Biochemist: How does a nanobody grip a helical surface where small hydrophobic side chains lie among charged ones? Our target is a BPM/SPOP BACK domain-containing protein from Poaceae.

Its sequence is: MDQHEESAMAQHRLVAADRYALERLKLICEEELCNCIDTSSVATILALAEQHHCHELKAACLVFLSSPNNLDAAIESEGFEFLTKSCPGVIKDLLKSQVAPSILGKRKSGA

The starting nanobody is: QWQLVESGGGLVQAGGSLRLSCTASGFTDLIIHMAWYRQTAGNEREWVAFISLRYWINYAKSVKGRFTISRDNAKNTVYLQMNSLKPEDTAVYYCATHTIDDDGEFDSHWGQGTPVTVSS

Here is the predicted structure of the unmutated complex.
């Protein structure tokens, strides 16, 4: 079973675990999906994490995407169109993950 | 209320090692993910390493195999062991936390940075 099929099976388990409130299984599925994060899978995994309120998994995806090379490759993935259509609000989070600490935010201008 | 204090930076010769620490205080029971970033003068900040609350770890390709991130949740402290240092590792190193709030929004908190200089 290739990595794409392993990711898809873990995604289906996560959805079922969330639907039936199986919290332990949901956490196991999140861990499996964290291990599946790569440039071809990250957009689909991020969409799933947003849809099912998987905060640790969402953060992992966004940090992975904070690398410009990873973001560039993920934008070209099949899952990216799905992400933007199904989770348009996550685009703000993507932009936040790209922003370096502003020099203005580091100045001793104020509390 | 978040405060991140980095320490452990300094001057080291190429091939040497440094261990950075970052202690977080004032955080809530939110999921806390910790990361190290670095920035050289005149350049964009670069992500270096990430560790999740559940110990998922990832590294930038430029440091993989040389740097090791770890955490001590009892002390709310994250470490970056930097081995086989090169002059291009010279930068100010920043610790960051990354959280997802109740509304699902991604947010970040930054330390003030600790300078590292690697001489050739």
């Amino acid at each position: 079973m290739d990595q794409h099929e392993e990711s898809a099976m873990a995604q289906h388990r996560l959805v079922a675990a969330d639907r039936y409130a199986l919290e332990r299984l949901k956490l196991i599925c999140e861990e499996e999906l964290c291990n599946c994060i790569d440039t071809s899978s990250v957009a689909t995994i991020l969409a799933l994490a947003e849809q099912h309120h998987c905060h640790e998994l969402k953060a992992a995806c966004l940090v992975f995407l904070s690398s410009p090379n990873n973001l560039d490759a993920a934008i070209e993935s099949e899952g990216f169109e799905f992400l933007t259509k199904s989770c348009p609000g996550v685009i703000k989070d993507l932009l936040k993950s790209q922003v370096a600490p502003s020099i203005l935010g580091k100045r001793k201008s104020g509390a | 209320q978040w405060q991140l204090v980095e320490s452990g930076g300094g001057l080291v010769q190429a091939g040497g090692s440094l261990r950075l620490s970052c202690t977080a205080s004032g955080f809530t029971d939110l999921i806390i993910h910790m990361a190290w970033y670095r920035q050289t003068a005149g350049n964009e900040r670069e992500w270096v390493a990430f560790i999740s609350l559940r110990y998922w770890i990832n590294y930038a390709k430029s440091v993989k195999g040389r740097f090791t991130i770890s955490r001590d949740n009892a002390k709310n402290t994250v470490y970056l062991q930097m081995n086989s240092l090169k002059p291009e590792d010279t930068a100010v190193y920043y610790c960051a936390t990354h959280t997802i709030d109740d509304d699902g929004e991604f947010d970040s908190h930054w330390g003030q940075g600790t300078p590292v200089t690697v001489s050739s």

Structural biologist: It has to bury surface without stranding charges. All structures and outcomes here are computational predictions, not assay results. Numbering is sequential along each chain, not an antibody scheme. Each trial is compared with the reference, the best design so far.

Biochemist: What about R to I at position 54, in CDR2?

Structural biologist: R54 makes a salt bridge and backbone hydrogen bond with target E56. The variant ranks far worse. No reliable pose emerges, plausibly because isoleucine cannot pair with the acid.

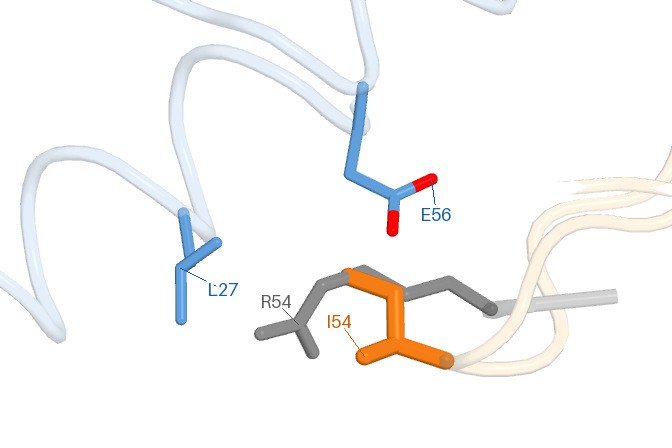
R to I at position 54, with the old side chain gray, the new orange, and target L27 and E56 blue. Only one of the repeated predictions is pictured each time, with dashes for its possible hydrogen bonds; the text counts only contacts that most of the models share.

Biochemist: And R to G at position 54, with G to L at position 104?

Structural biologist: R54 pairs with target E56, while CDR3's G104 backbone hydrogen-bonds to target K58. The predicted loss is large. The binding mode becomes uncertain, and either mutation could be responsible.

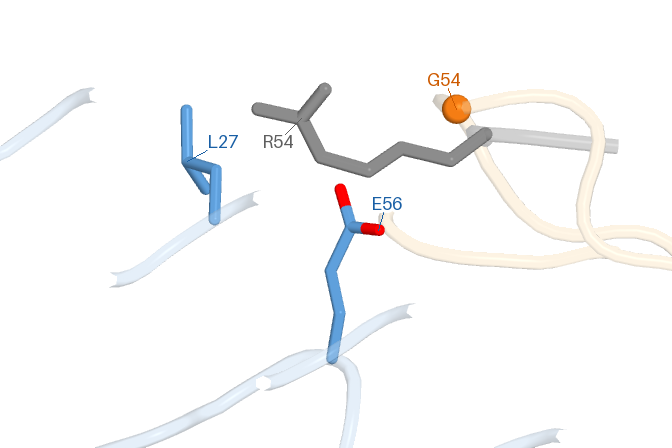
R to G at position 54, near target L27 and E56.

Biochemist: H to R at position 33, plus F to T at position 106?

Structural biologist: CDR1's H33 touches target E56 and A59; CDR3's F106 touches target L62, D93 and S97. This is expected to be a much weaker binder. Without a credible pose, neither mutation can be singled out.

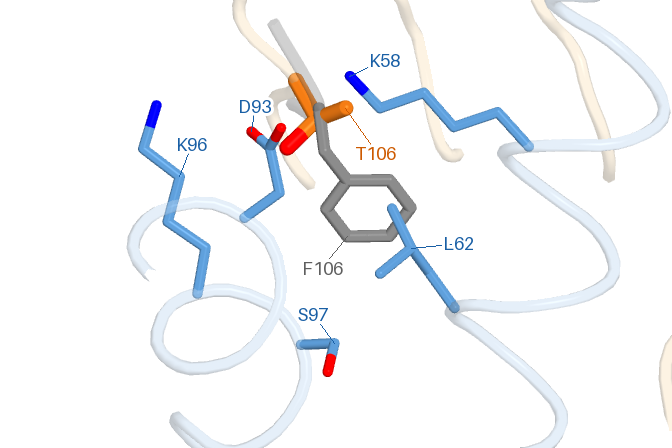
F to T at position 106, overlaid on the earlier pose near target L62, D93 and S97.

Biochemist: E to Y at position 105, in CDR3?

Structural biologist: E105 forms salt bridges with target K92 and K96. The mutation is predicted to weaken binding. Placement becomes unreliable, perhaps because those lysines lose their countercharge.

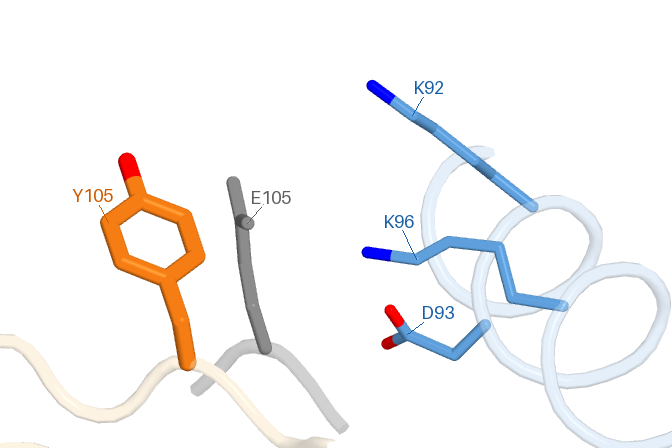
E to Y at position 105, near target K92, D93 and K96.

Biochemist: I to L at position 100?

Structural biologist: This CDR3 residue rests against target H55, K58 and A59. The ranking holds steady. Leucine keeps only H55, suggesting the exact fit matters little.

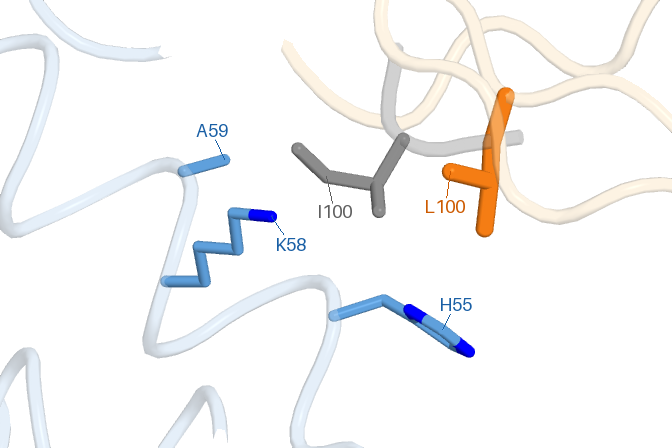
I to L at position 100, near target H55, K58 and A59.

Biochemist: S to K at position 52, in CDR2?

Structural biologist: S52 hydrogen-bonds to target E56. The modelled interface deteriorates sharply. No dependable pose remains; despite its complementary charge, lysine is probably too long.

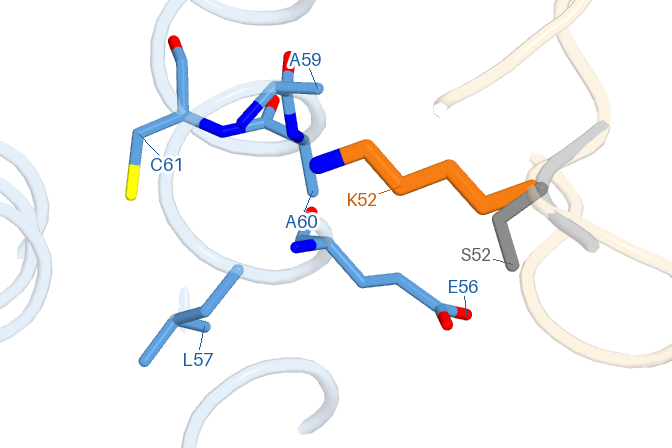
S to K at position 52, overlaid on the earlier pose near target E56, L57 and A60.

Biochemist: F to Y at position 50?

Structural biologist: CDR2's F50 covers target A60 and V63. Predicted binding is essentially unchanged. Tyrosine covers both too, its hydroxyl apparently adding nothing.

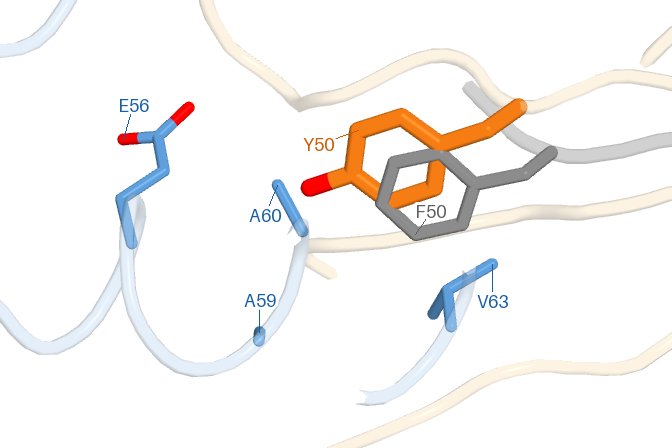
F to Y at position 50, near target A60 and V63.

Biochemist: W to L at position 56?

Structural biologist: The binder's W56, in CDR2, leans on target C34. The predicted gain is large, and this variant replaces the start as the reference. Leucine contacts target E30, E31, C34, E56 and L57, so it probably settles where the bulky indole cannot.

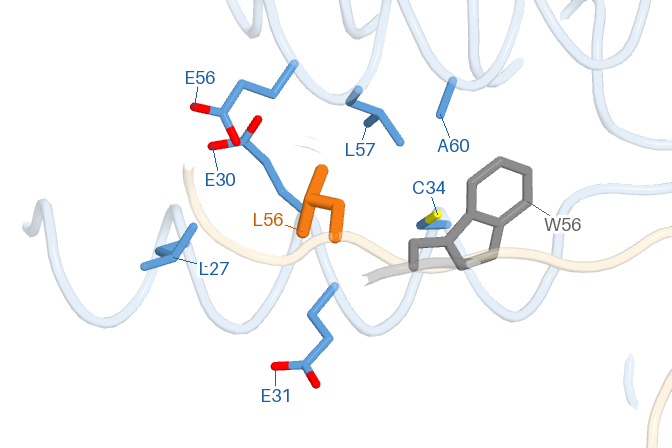
W to L at position 56, near target E30, E31, C34, E56 and L57.

Biochemist: L to I at position 53?

Structural biologist: CDR2's L53 only grazes target E56. The variant ranks about the same. Isoleucine is equally peripheral.

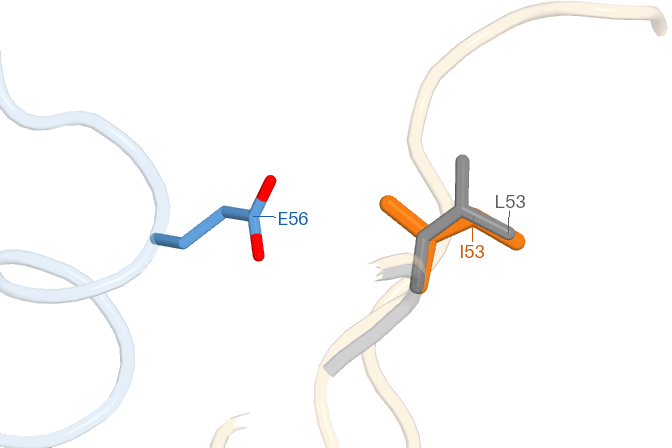
L to I at position 53, near target E56.

Biochemist: S to F at position 108, in CDR3?

Structural biologist: S108 has no persistent target contact. The modelled interface improves, and the mutation is kept. Phenylalanine lies against target K96 and S97, and the pose shifts, moving binder H98 from target V63 to L62 and S97. Added buried surface probably helps.

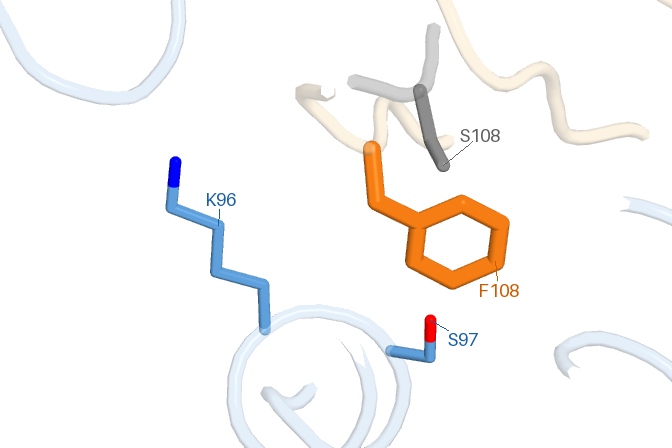
S to F at position 108, near target K96 and S97.

Biochemist: H to L at position 33?

Structural biologist: H33 now touches target A59. There is no clear predicted change, so histidine stays. Leucine adds target A60, but contacts elsewhere come and go, possibly cancelling out.

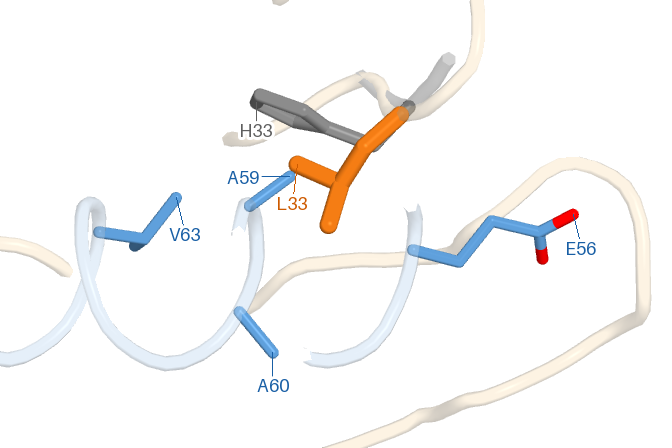
H to L at position 33, near target A59 and A60.

Biochemist: Y to G at position 55?

Structural biologist: CDR2's Y55 merely brushes target E56. The design ranks level with the reference. Glycine also makes little contact, so the ring seems dispensable.

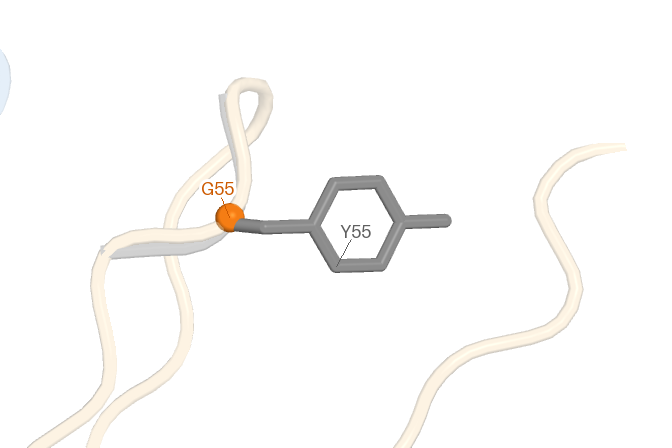
Y to G at position 55, with no target residue close enough to draw.

Biochemist: R to Y at position 54?

Structural biologist: R54 now touches target L27 and forms salt bridges with E30 and E56. The result is a predicted loss. Tyrosine retains packing and the backbone hydrogen bond with E56 but neither salt bridge, again suggesting that charge matters.

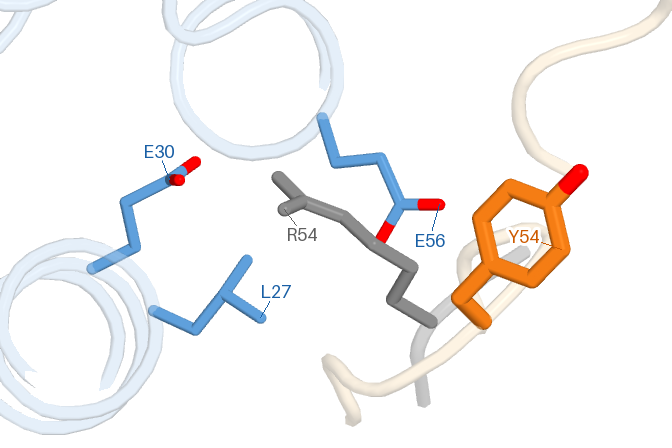
R to Y at position 54, near target L27, E30 and E56.

Biochemist: H to L at position 33, together with H to V at position 98?

Structural biologist: H33 touches target A59; CDR3's H98 touches target L62 and hydrogen-bonds to S97. The pair is predicted to strengthen binding and enters the reference. L33 covers target A59, A60 and V63, V98 meets A59, and framework Y37 and R45 gain hydrogen bonds to the target backbone. Aliphatic side chains plausibly suit this nonpolar patch. Since L33 alone is neutral, the gain needs V98, either by itself or in combination.

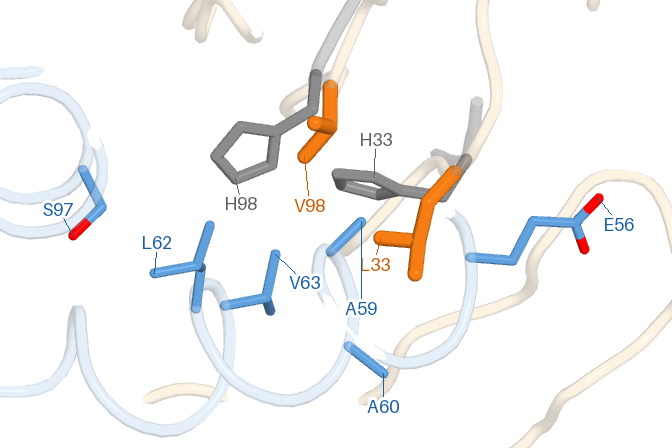
H to L at position 33 and H to V at position 98, near target A59, A60, L62 and V63.

Biochemist: F to L at position 106?

Structural biologist: F106 now contacts target H55, K58, A59 and L62, with a backbone hydrogen bond to K96. The ranking hardly moves. Leucine preserves K58, A59 and that bond, which apparently suffices.

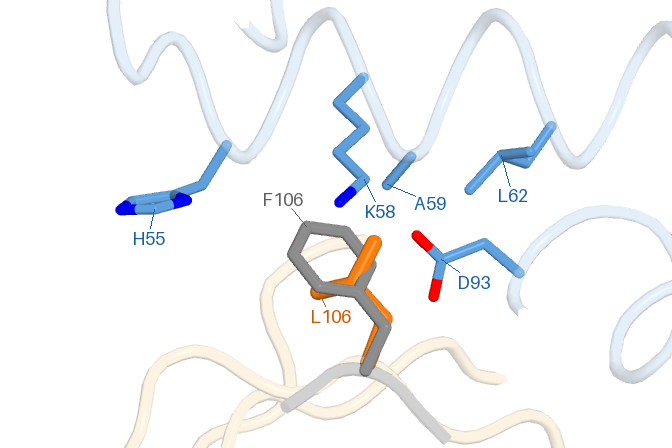
F to L at position 106, near target K58, A59 and L62.

Biochemist: F to Q at position 106?

Structural biologist: Starting from the same phenylalanine contacts, predicted binding stays similar. Glutamine keeps what leucine keeps and hydrogen-bonds to the target's H55 backbone, so polarity seems acceptable.

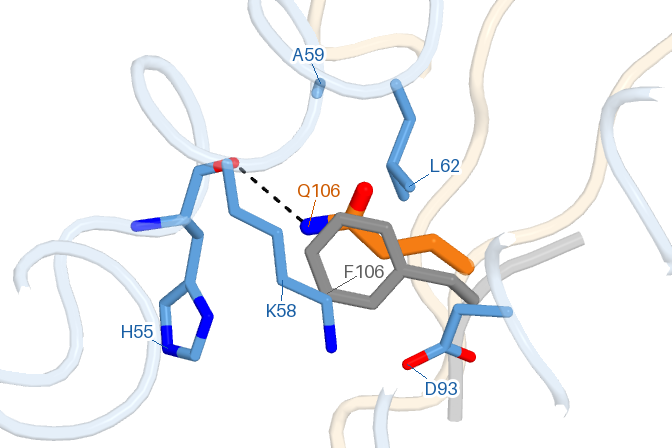
F to Q at position 106, near target H55, K58 and A59.

Biochemist: L to A at position 53, with F to I at position 106?

Structural biologist: L53 skims target E56, while F106 lies along the helix from target H55 to L62. The pair ranks on a par with the reference. Alanine remains marginal; isoleucine keeps target K58 and the backbone bond to K96, which may matter more than the ring.

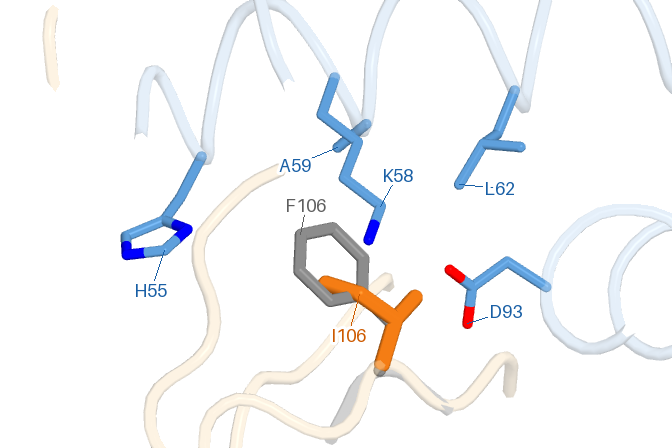
F to I at position 106, near target H55, K58 and L62.

Biochemist: F to I at position 50, plus S to H at position 52?

Structural biologist: F50 contacts target C34, A60 and V63, and S52 hydrogen-bonds to target E56. The modelled interface deteriorates greatly. Isoleucine loses C34, histidine bonds to the E56 backbone, and binder R54 loses its bridge to target E30. Crowding at 52 would fit the lysine result, but neither mutation is isolated.

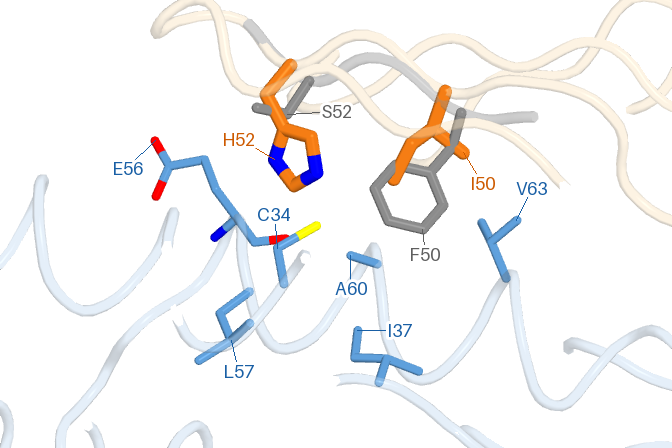
F to I at position 50 and S to H at position 52, near target C34, E56, A60 and V63.

Biochemist: H to L at position 109, in CDR3?

Structural biologist: H109 makes no lasting target contact. Expected binding is comparable, so histidine stays. Leucine finds no steady partner either, and contacts lost elsewhere carry no evident cost.

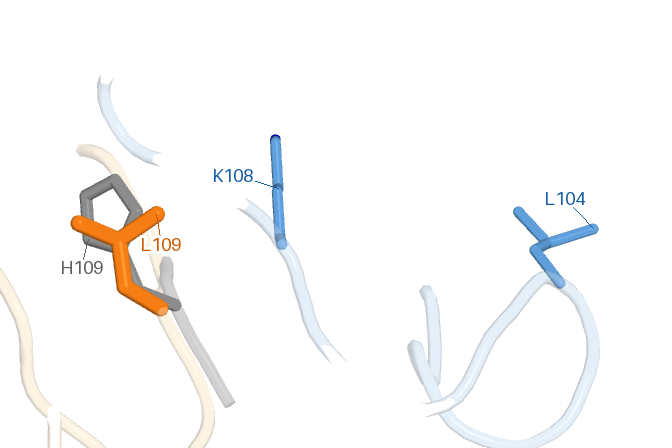
H to L at position 109, with target L104 and K108.

Biochemist: Which design ranks best overall?

Structural biologist: The one carrying L33, L56, V98 and F108. It ranks far better than the start, with a confidently predicted interface.

Its sequence is: QWQLVESGGGLVQAGGSLRLSCTASGFTDLIILMAWYRQTAGNEREWVAFISLRYLINYAKSVKGRFTISRDNAKNTVYLQMNSLKPEDTAVYYCATVTIDDDGEFDFHWGQGTPVTVSS

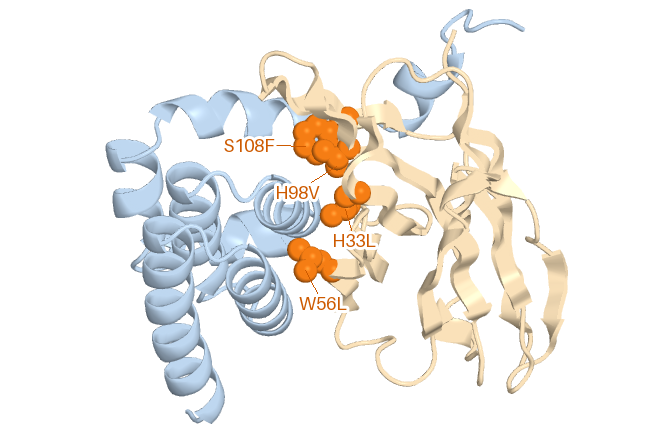
The final complex, with the target pale blue, the binder pale orange and side chains differing from the start as orange spheres.

Biochemist: So what does this target want from a binder?

Structural biologist: The predictions favor nonpolar cover over target A59, A60 and V63, supplied by binder L33, F50 and V98 with framework Y37 and W47. They prefer leucine to tryptophan at binder position 56, and phenylalanine to serine at 108. Around that core, they favor matched charges: binder R54 against target E30 and E56, and binder E105 against target K92 and K96. Binder position 52 appears to need a small hydrogen-bonding residue, whereas 53, 55, 100 and 109 tolerate the substitutions tried, and 106 accepts leucine, glutamine or isoleucine in the final background. Avoid removing the charge at 54 or 105, or putting bulk at 52.